# Mutating a minibinder against an aldolase

The target is an aldolase from Alphaproteobacteria: MNEVFEDRKKGFEKKYELDKDLEFRVLARRDKLFGAWLAEIQGLSGEEAQEYVRHIAQSNFKEPGDQDMFDQALSDFSSKGISMSISELQEKLSLFFHEAKKQIDEE

The starting minibinder: GLEEAKELLEEIAEYIEENERYLKPESLEKVVKRLDAFRKAYEFQKDDPGDPEQSRKFVKELISTSSKFYEEVKEIVEREKAEQ

Structure prediction before any mutation:
């Protein structure tokens, strides 16, 4: 009885962890695609673009949600004289979420 | 390295689970959302590390910031546990 109960509990916990890992993989991929797009707008390529993508991802160290990432991007664009709206950032992030989900599903 | 970050985030998750009954609903939501953000950052780094120097800096910041968060979570739990 106890052995069967413990086996079912372990199976549930492992499945929950795998579902969460997949969720975070999709969101992380979304952020990479988003960051790469932001880097492209700023004329960055190669290692500079990769560093920018990490820069954007570091907003996750502050607060959950997408606002810190938008604030970072707007600040960076402003320093380079590039205008961008929150509405456009939100639209693109949504598009990249769907693309990220598609890419992960094919892996 | 990245394995250290993974182990740290797992430890934080376990600590939150063990103590969630002591947390106010808004406090629990906040710490879980913050943990999820760190988990996303972990997956970000795992998913094509790229340049080794950039990777090392990112992982260092992830561990440092997660460690500070862990101490904050412990403080929140101790405070809210005492309020009950």
């Amino acid at each position: 009885m106890n052995e069967v109960f413990e086996d079912r509990k372990k199976g549930f916990e492992k499945k929950y962890e795998l579902d969460k890992d997949l969720e975070f993989r999709v969101l992380a991929r979304r952020d990479k695609l988003f960051g790469a797009w932001l880097a492209e707008i700023q004329g960055l390529s190669g290692e500079e673009a990769q560093e920018y993508v990490r820069h954007i991802a570091q907003s996750n160290f502050k607060e959950p949600g997408d606002q810190d990432m938008f604030d970072q991007a707007l600040s960076d664009f402003s320093s380079k004289g590039i205008s961008m709206s929150i509405s456009e950032l939100q639209e693109k992030l949504s598009l990249f979420f769907h693309e990220a989900k598609k890419q992960i599903d094919e892996e | 390295g990245l394995e250290e970050a993974k182990e740290l985030l797992e430890e934080i998750a376990e600590y939150i689970e063990e103590n969630e009954r002591y947390l106010k609903p808004e406090s629990l939501e906040k710490v879980v959302k913050r943990l999820d953000a760190f988990r996303k950052a972990y997956e970000f780094q795992k998913d094509d590390p790229g340049d080794p120097e950039q990777s090392r800096k990112f992982v260092k910041e992830l561990i440092s910031t997660s460690s500070k968060f862990y101490e904050e979570v412990k403080e929140i739990v101790e405070r809210e546990k005492a309020e009950q």

All structures and binding outcomes here are predicted by computation rather than measured.

## A to H at position 37

This mutant underperforms the starting design in silico. In the binder's second helix, A37 rests against target P64. Histidine reaches further, hydrogen bonding to the backbone of target N60 and G65, but the binder loses backbone hydrogen bonds with target K32. The larger ring may shift how the helix sits.

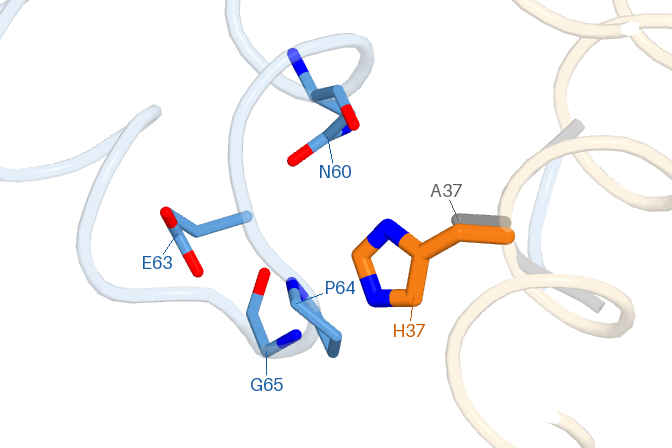
A to H at position 37, with the old side chain gray, the new one orange, and target N60, E63, P64 and G65 blue. These views use one predicted model apiece and draw its polar contacts as dashes; the text follows the consensus of the predictions, so the two can differ.

## A to L at position 41

The modelled interaction gets stronger, making this the best design so far. Alanine, also in the second helix, touches only target F61. Leucine reaches A57 and N60 too, probably filling space that a methyl group leaves empty.

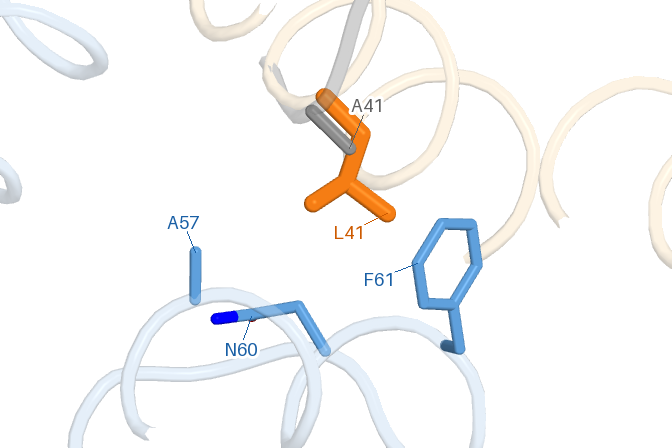
A to L at position 41, beside target A57, N60 and F61.

## D to N at position 36, E to R at position 61

The pair outperforms the best design so far in silico, and both mutations carry forward. Position 36 touches target F24 either way. In the third helix, arginine keeps glutamate's contact with target F61 and adds a hydrogen bond to target Q58, though this mutant alone cannot assign credit.

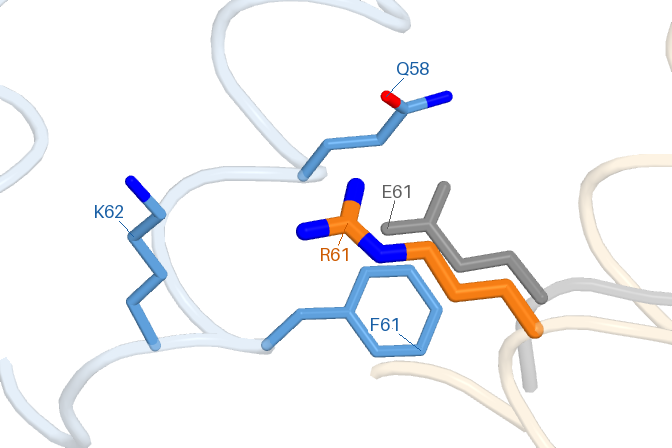
E to R at position 61, near target Q58, F61 and K62.

## R to H at position 39, K to H at position 40

The modelled interaction gets much weaker. Binder K40 lies along target L27 and A28, forming a salt bridge with D31 and a hydrogen bond to N60. Shorter, mostly neutral histidine hydrogen bonds to D31 but loses the salt bridge and the N60 link. Position 39 keeps target F24 and leaves K20. The lost salt bridge is a plausible cause, but either mutation could contribute.

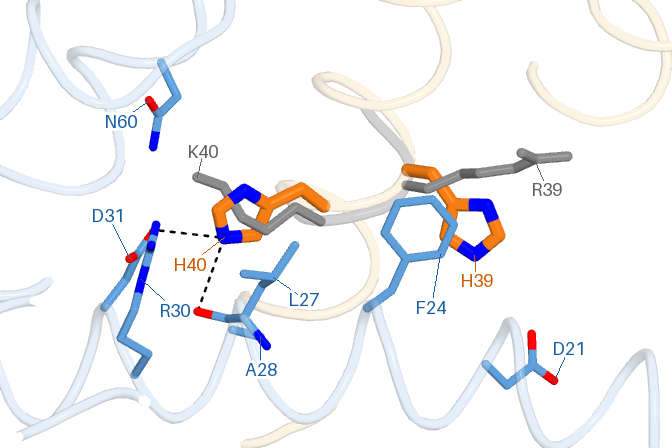
R to H at position 39 and K to H at position 40, with target residues including F24, D31 and N60.

## P to R at position 49, F to M at position 58

This mutant underperforms in silico. The binder's loop residue P49 has a backbone hydrogen bond with target R54, whereas arginine finds no lasting contact. Methionine, in the third helix, retains target Q58 and F61 and adds R54. Losing either proline's rigidity or the aromatic ring might be responsible.

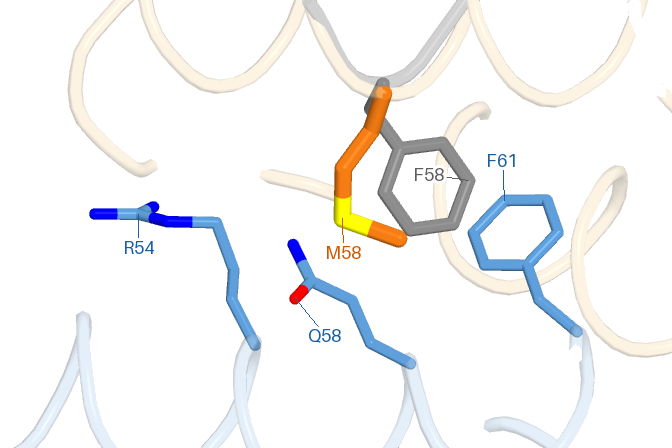
F to M at position 58, among target R54, Q58 and F61.

## K to E at position 33

The modelled interaction is essentially unchanged, so lysine stays. It only grazes target P64, and glutamate sits against that proline more fully. Neither has a charged partner on the target, which may explain the tolerance.

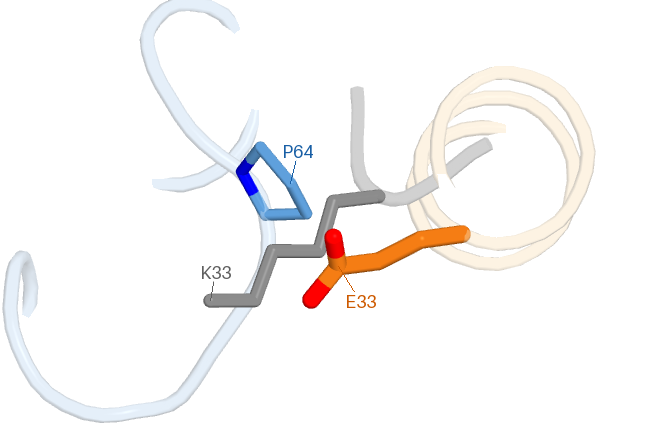
K to E at position 33, next to target P64.

## D to Y at position 48

In silico, this mutant ties with the best design so far and is not kept. Both loop residues touch target K32 and make a backbone hydrogen bond with R54. Tyrosine also spreads over target Q50, V53 and R54, to no apparent benefit.

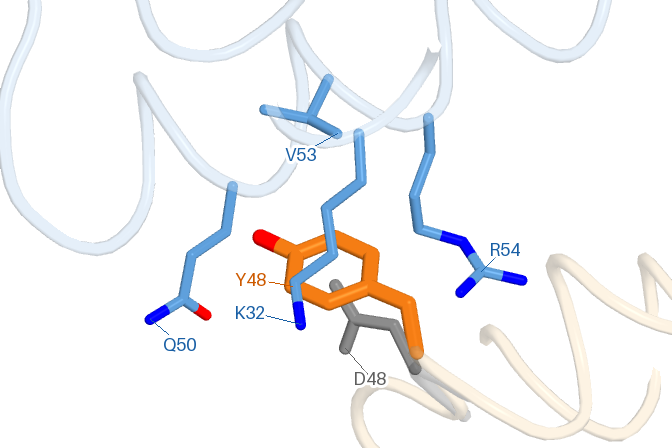
D to Y at position 48, with target K32, Q50, V53 and R54.

## D to S at position 48

The modelled interaction holds steady, and aspartate remains. Serine hydrogen bonds to target K32 and preserves the backbone link with R54. All three residues tried share that link, suggesting that the backbone matters more here than the side chain.

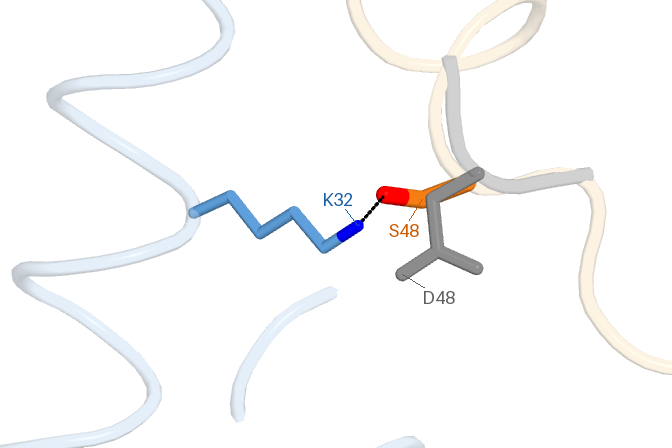
D to S at position 48, beside target K32.

## A to R at position 37

This mutant underperforms by a wide margin in silico. Beyond alanine's contact with target P64, arginine hydrogen bonds to N60 and the backbone of E63 and G65. However, binder R34 loses its hydrogen bonds to the backbone of target N60 and F61. As with histidine, added bulk seems to disrupt more than it supplies.

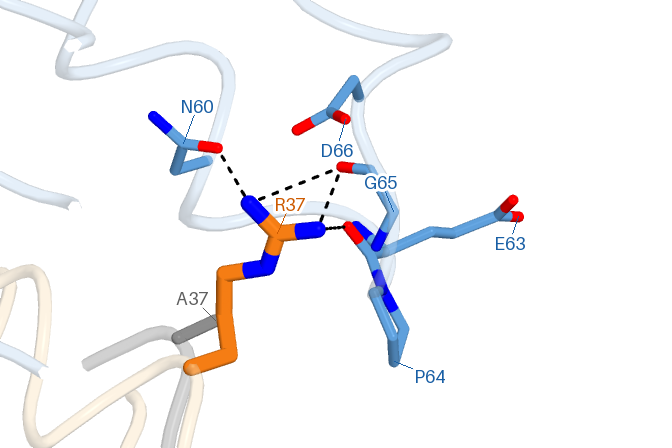
A to R at position 37, near target N60, E63, P64, G65 and D66.

## N to D at position 36

Restoring aspartate leaves the modelled interaction about the same, so asparagine stays. Both lie against target F24. This reversal suggests that the earlier paired gain comes from E to R at position 61.

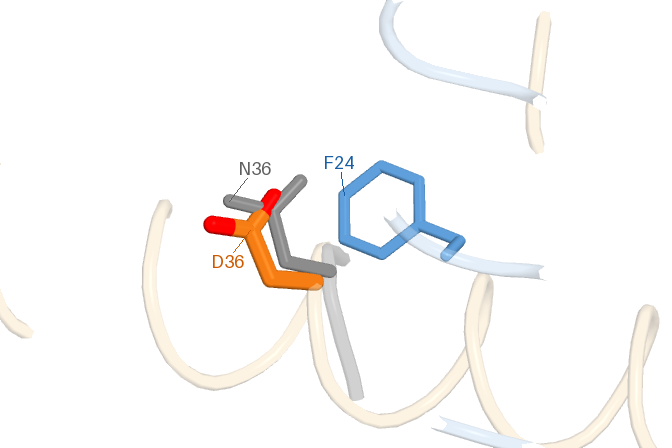
N to D at position 36, beside target F24.

## A to F at position 37, E to K at position 43

Together these make the modelled interaction far weaker. Lysine turns a like-charge pairing with target D21 into a salt bridge, although it leaves R25. Phenylalanine touches target P64 and G65, while binder R34 loses its bonds to the target backbone and binder K40 its bond to target N60. Crowding at position 37 would fit the earlier mutants, but lysine's role is not isolated.

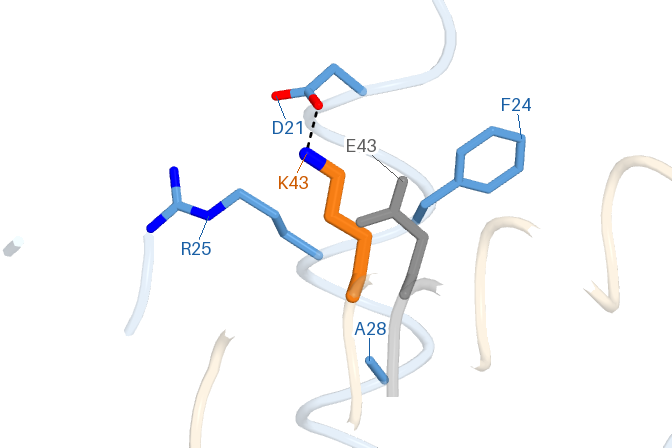
E to K at position 43, with target D21, F24, R25 and A28.

## E to I at position 43

This mutant performs on a par with the best design so far in silico and is set aside. Isoleucine removes the negative charge near target D21, keeps F24 and R25, and adds A28. These seemingly favorable contacts do not explain the flat result.

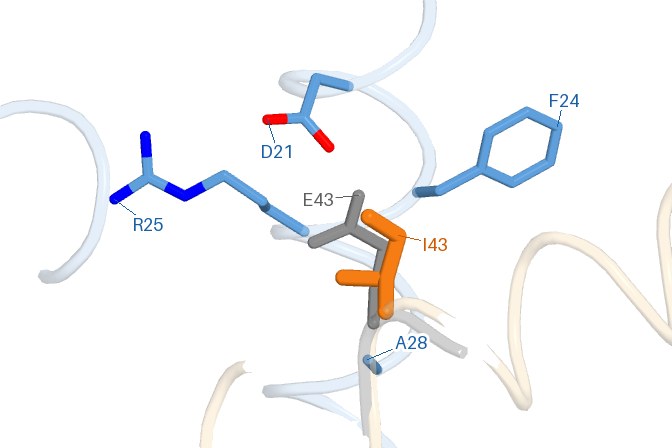
E to I at position 43, among target D21, F24, R25 and A28.

## Q to D at position 54

Little changes in the modelled interaction, and glutamine stays. From the third helix it leans on target R54. The shorter aspartate only brushes that arginine, forming no salt bridge despite its opposite charge.

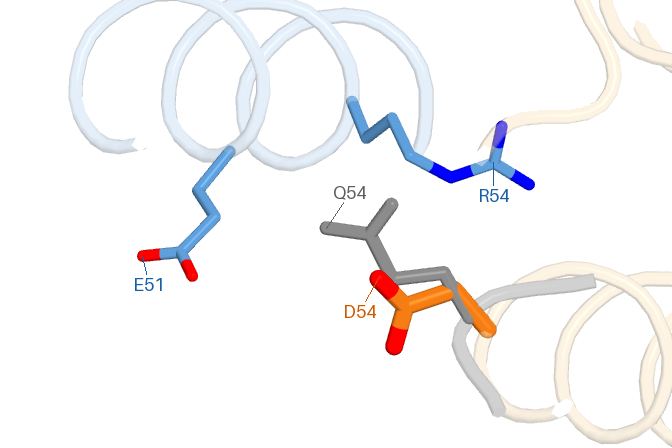
Q to D at position 54, near target E51 and R54.

## R to Q at position 39, L to V at position 41

The pair underperforms heavily in silico. Glutamine retains target F24 but leaves K20, while valine retains target F61 but leaves N60. Binder R34 and K40 lose their hydrogen bonds to N60 as well. Valine's shorter reach and poorer fit to helices make it a suspect, though neither mutation is tested alone.

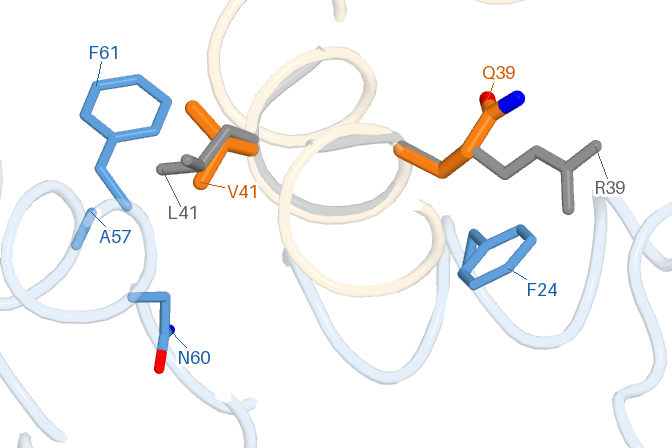
R to Q at position 39 and L to V at position 41, with the old binder overlaid on the new pose beside target F24, A57, N60 and F61.

## R to K at position 39

The modelled interaction stays level, and arginine is retained. Lysine keeps target F24 and moves clear of the like-charged K20, while binder R34 loses its bond to the backbone of target N60. Arginine itself appears dispensable at position 39.

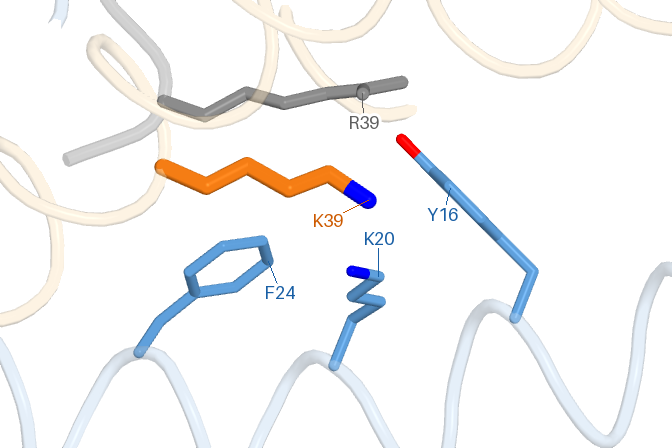
R to K at position 39, with target Y16, K20 and F24.

## E to A at position 43, D to T at position 51

The modelled interaction gets stronger, and this becomes the best design so far. Alanine keeps target F24, gives up R25 and removes the like charge near D21. Loop position 51 has no persistent target contact before or after, but binder Q54 gains a hydrogen bond to target Q50. Since isoleucine also removes the charge at 43 without a gain, alanine's small size, its helix preference or an indirect loop effect may matter.

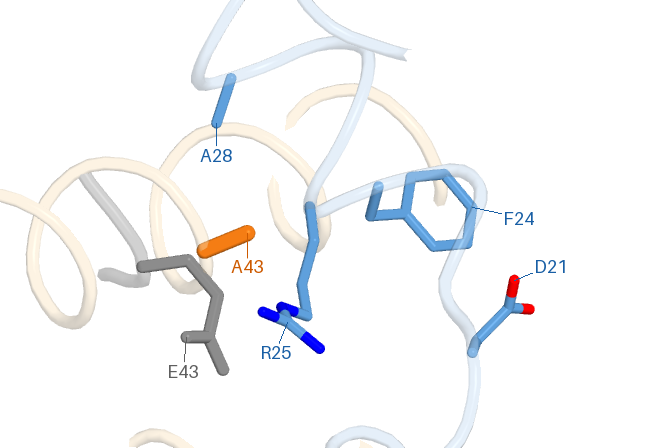
E to A at position 43, beside target D21, F24, R25 and A28.

## L to A at position 2, Q to N at position 54

This mutant underperforms in silico. The shorter asparagine loses the hydrogen bond to target Q50 and merely skims E51 and R54, which may explain the decline. Position 2, in the first helix, has no stable target contact either way, but could affect the binder's own fold.

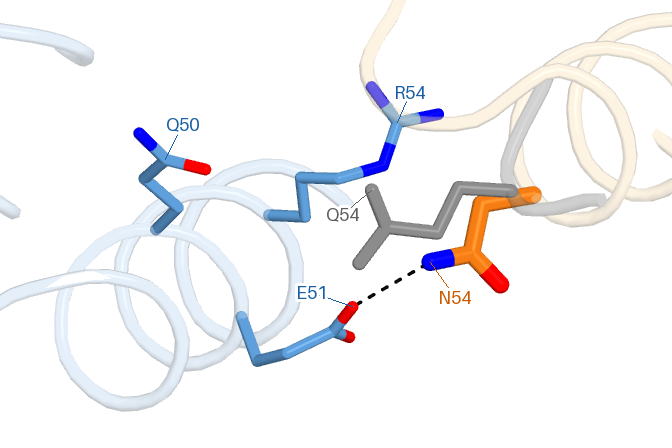
Q to N at position 54, near target Q50, E51 and R54.

## R to W at position 34

The modelled interaction is about as strong as before, so arginine stays. Tryptophan gives up hydrogen bonds to the backbone of target N60 and F61 and lies across F61, K62, E63 and P64. Broader packing may compensate for the lost bonds.

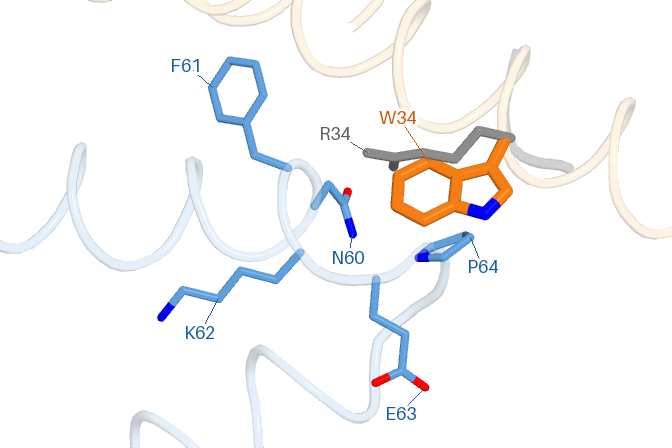
R to W at position 34, with target N60, F61, K62, E63 and P64.

## The final design

The best design overall far outperforms the start in silico, with a confidently predicted interface. It carries D to N at position 36, A to L at 41, E to A at 43, D to T at 51 and E to R at 61.

Its sequence: GLEEAKELLEEIAEYIEENERYLKPESLEKVVKRLNAFRKLYAFQKDDPGTPEQSRKFVKRLISTSSKFYEEVKEIVEREKAEQ

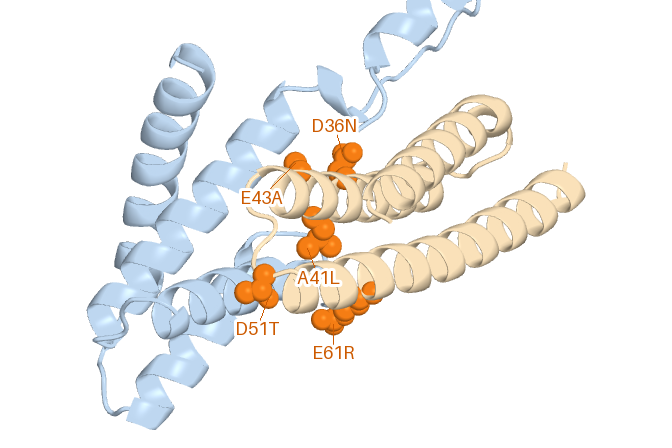
The final complex, with the target pale blue, the binder pale orange and side chains that differ from the start as orange spheres.

## What this target wants

The predictions favor hydrophobic packing around target F61, supplied by binder L41, F58 and L62. Leucine at 41 has the most direct support, followed by arginine at binder position 61, which reaches target Q58. Nearby, position 34 accepts either hydrogen-bonding arginine or broad tryptophan.

Mutants with paired changes tentatively favor lysine at 40 for target D31, proline at 49 beside target R54, glutamine at 54 for target Q50, and alanine at 43 together with threonine at 51. In the final model, binder F44 also nestles among target K32, V53, R54 and A57, binder D47 pairs with target R29 and K32, and binder K6, L9, Y42 and K46 gather around target L18 and D19. No mutant tests those positions.

Positions 33, 36 and 48 tolerate the alternatives tried, and 39 accepts lysine. The predictions argue cautiously against shortening the side chains at 40 and 41, and most consistently against bulk at 37, where they favor a small alanine against target P64 even though larger residues touch more of the target.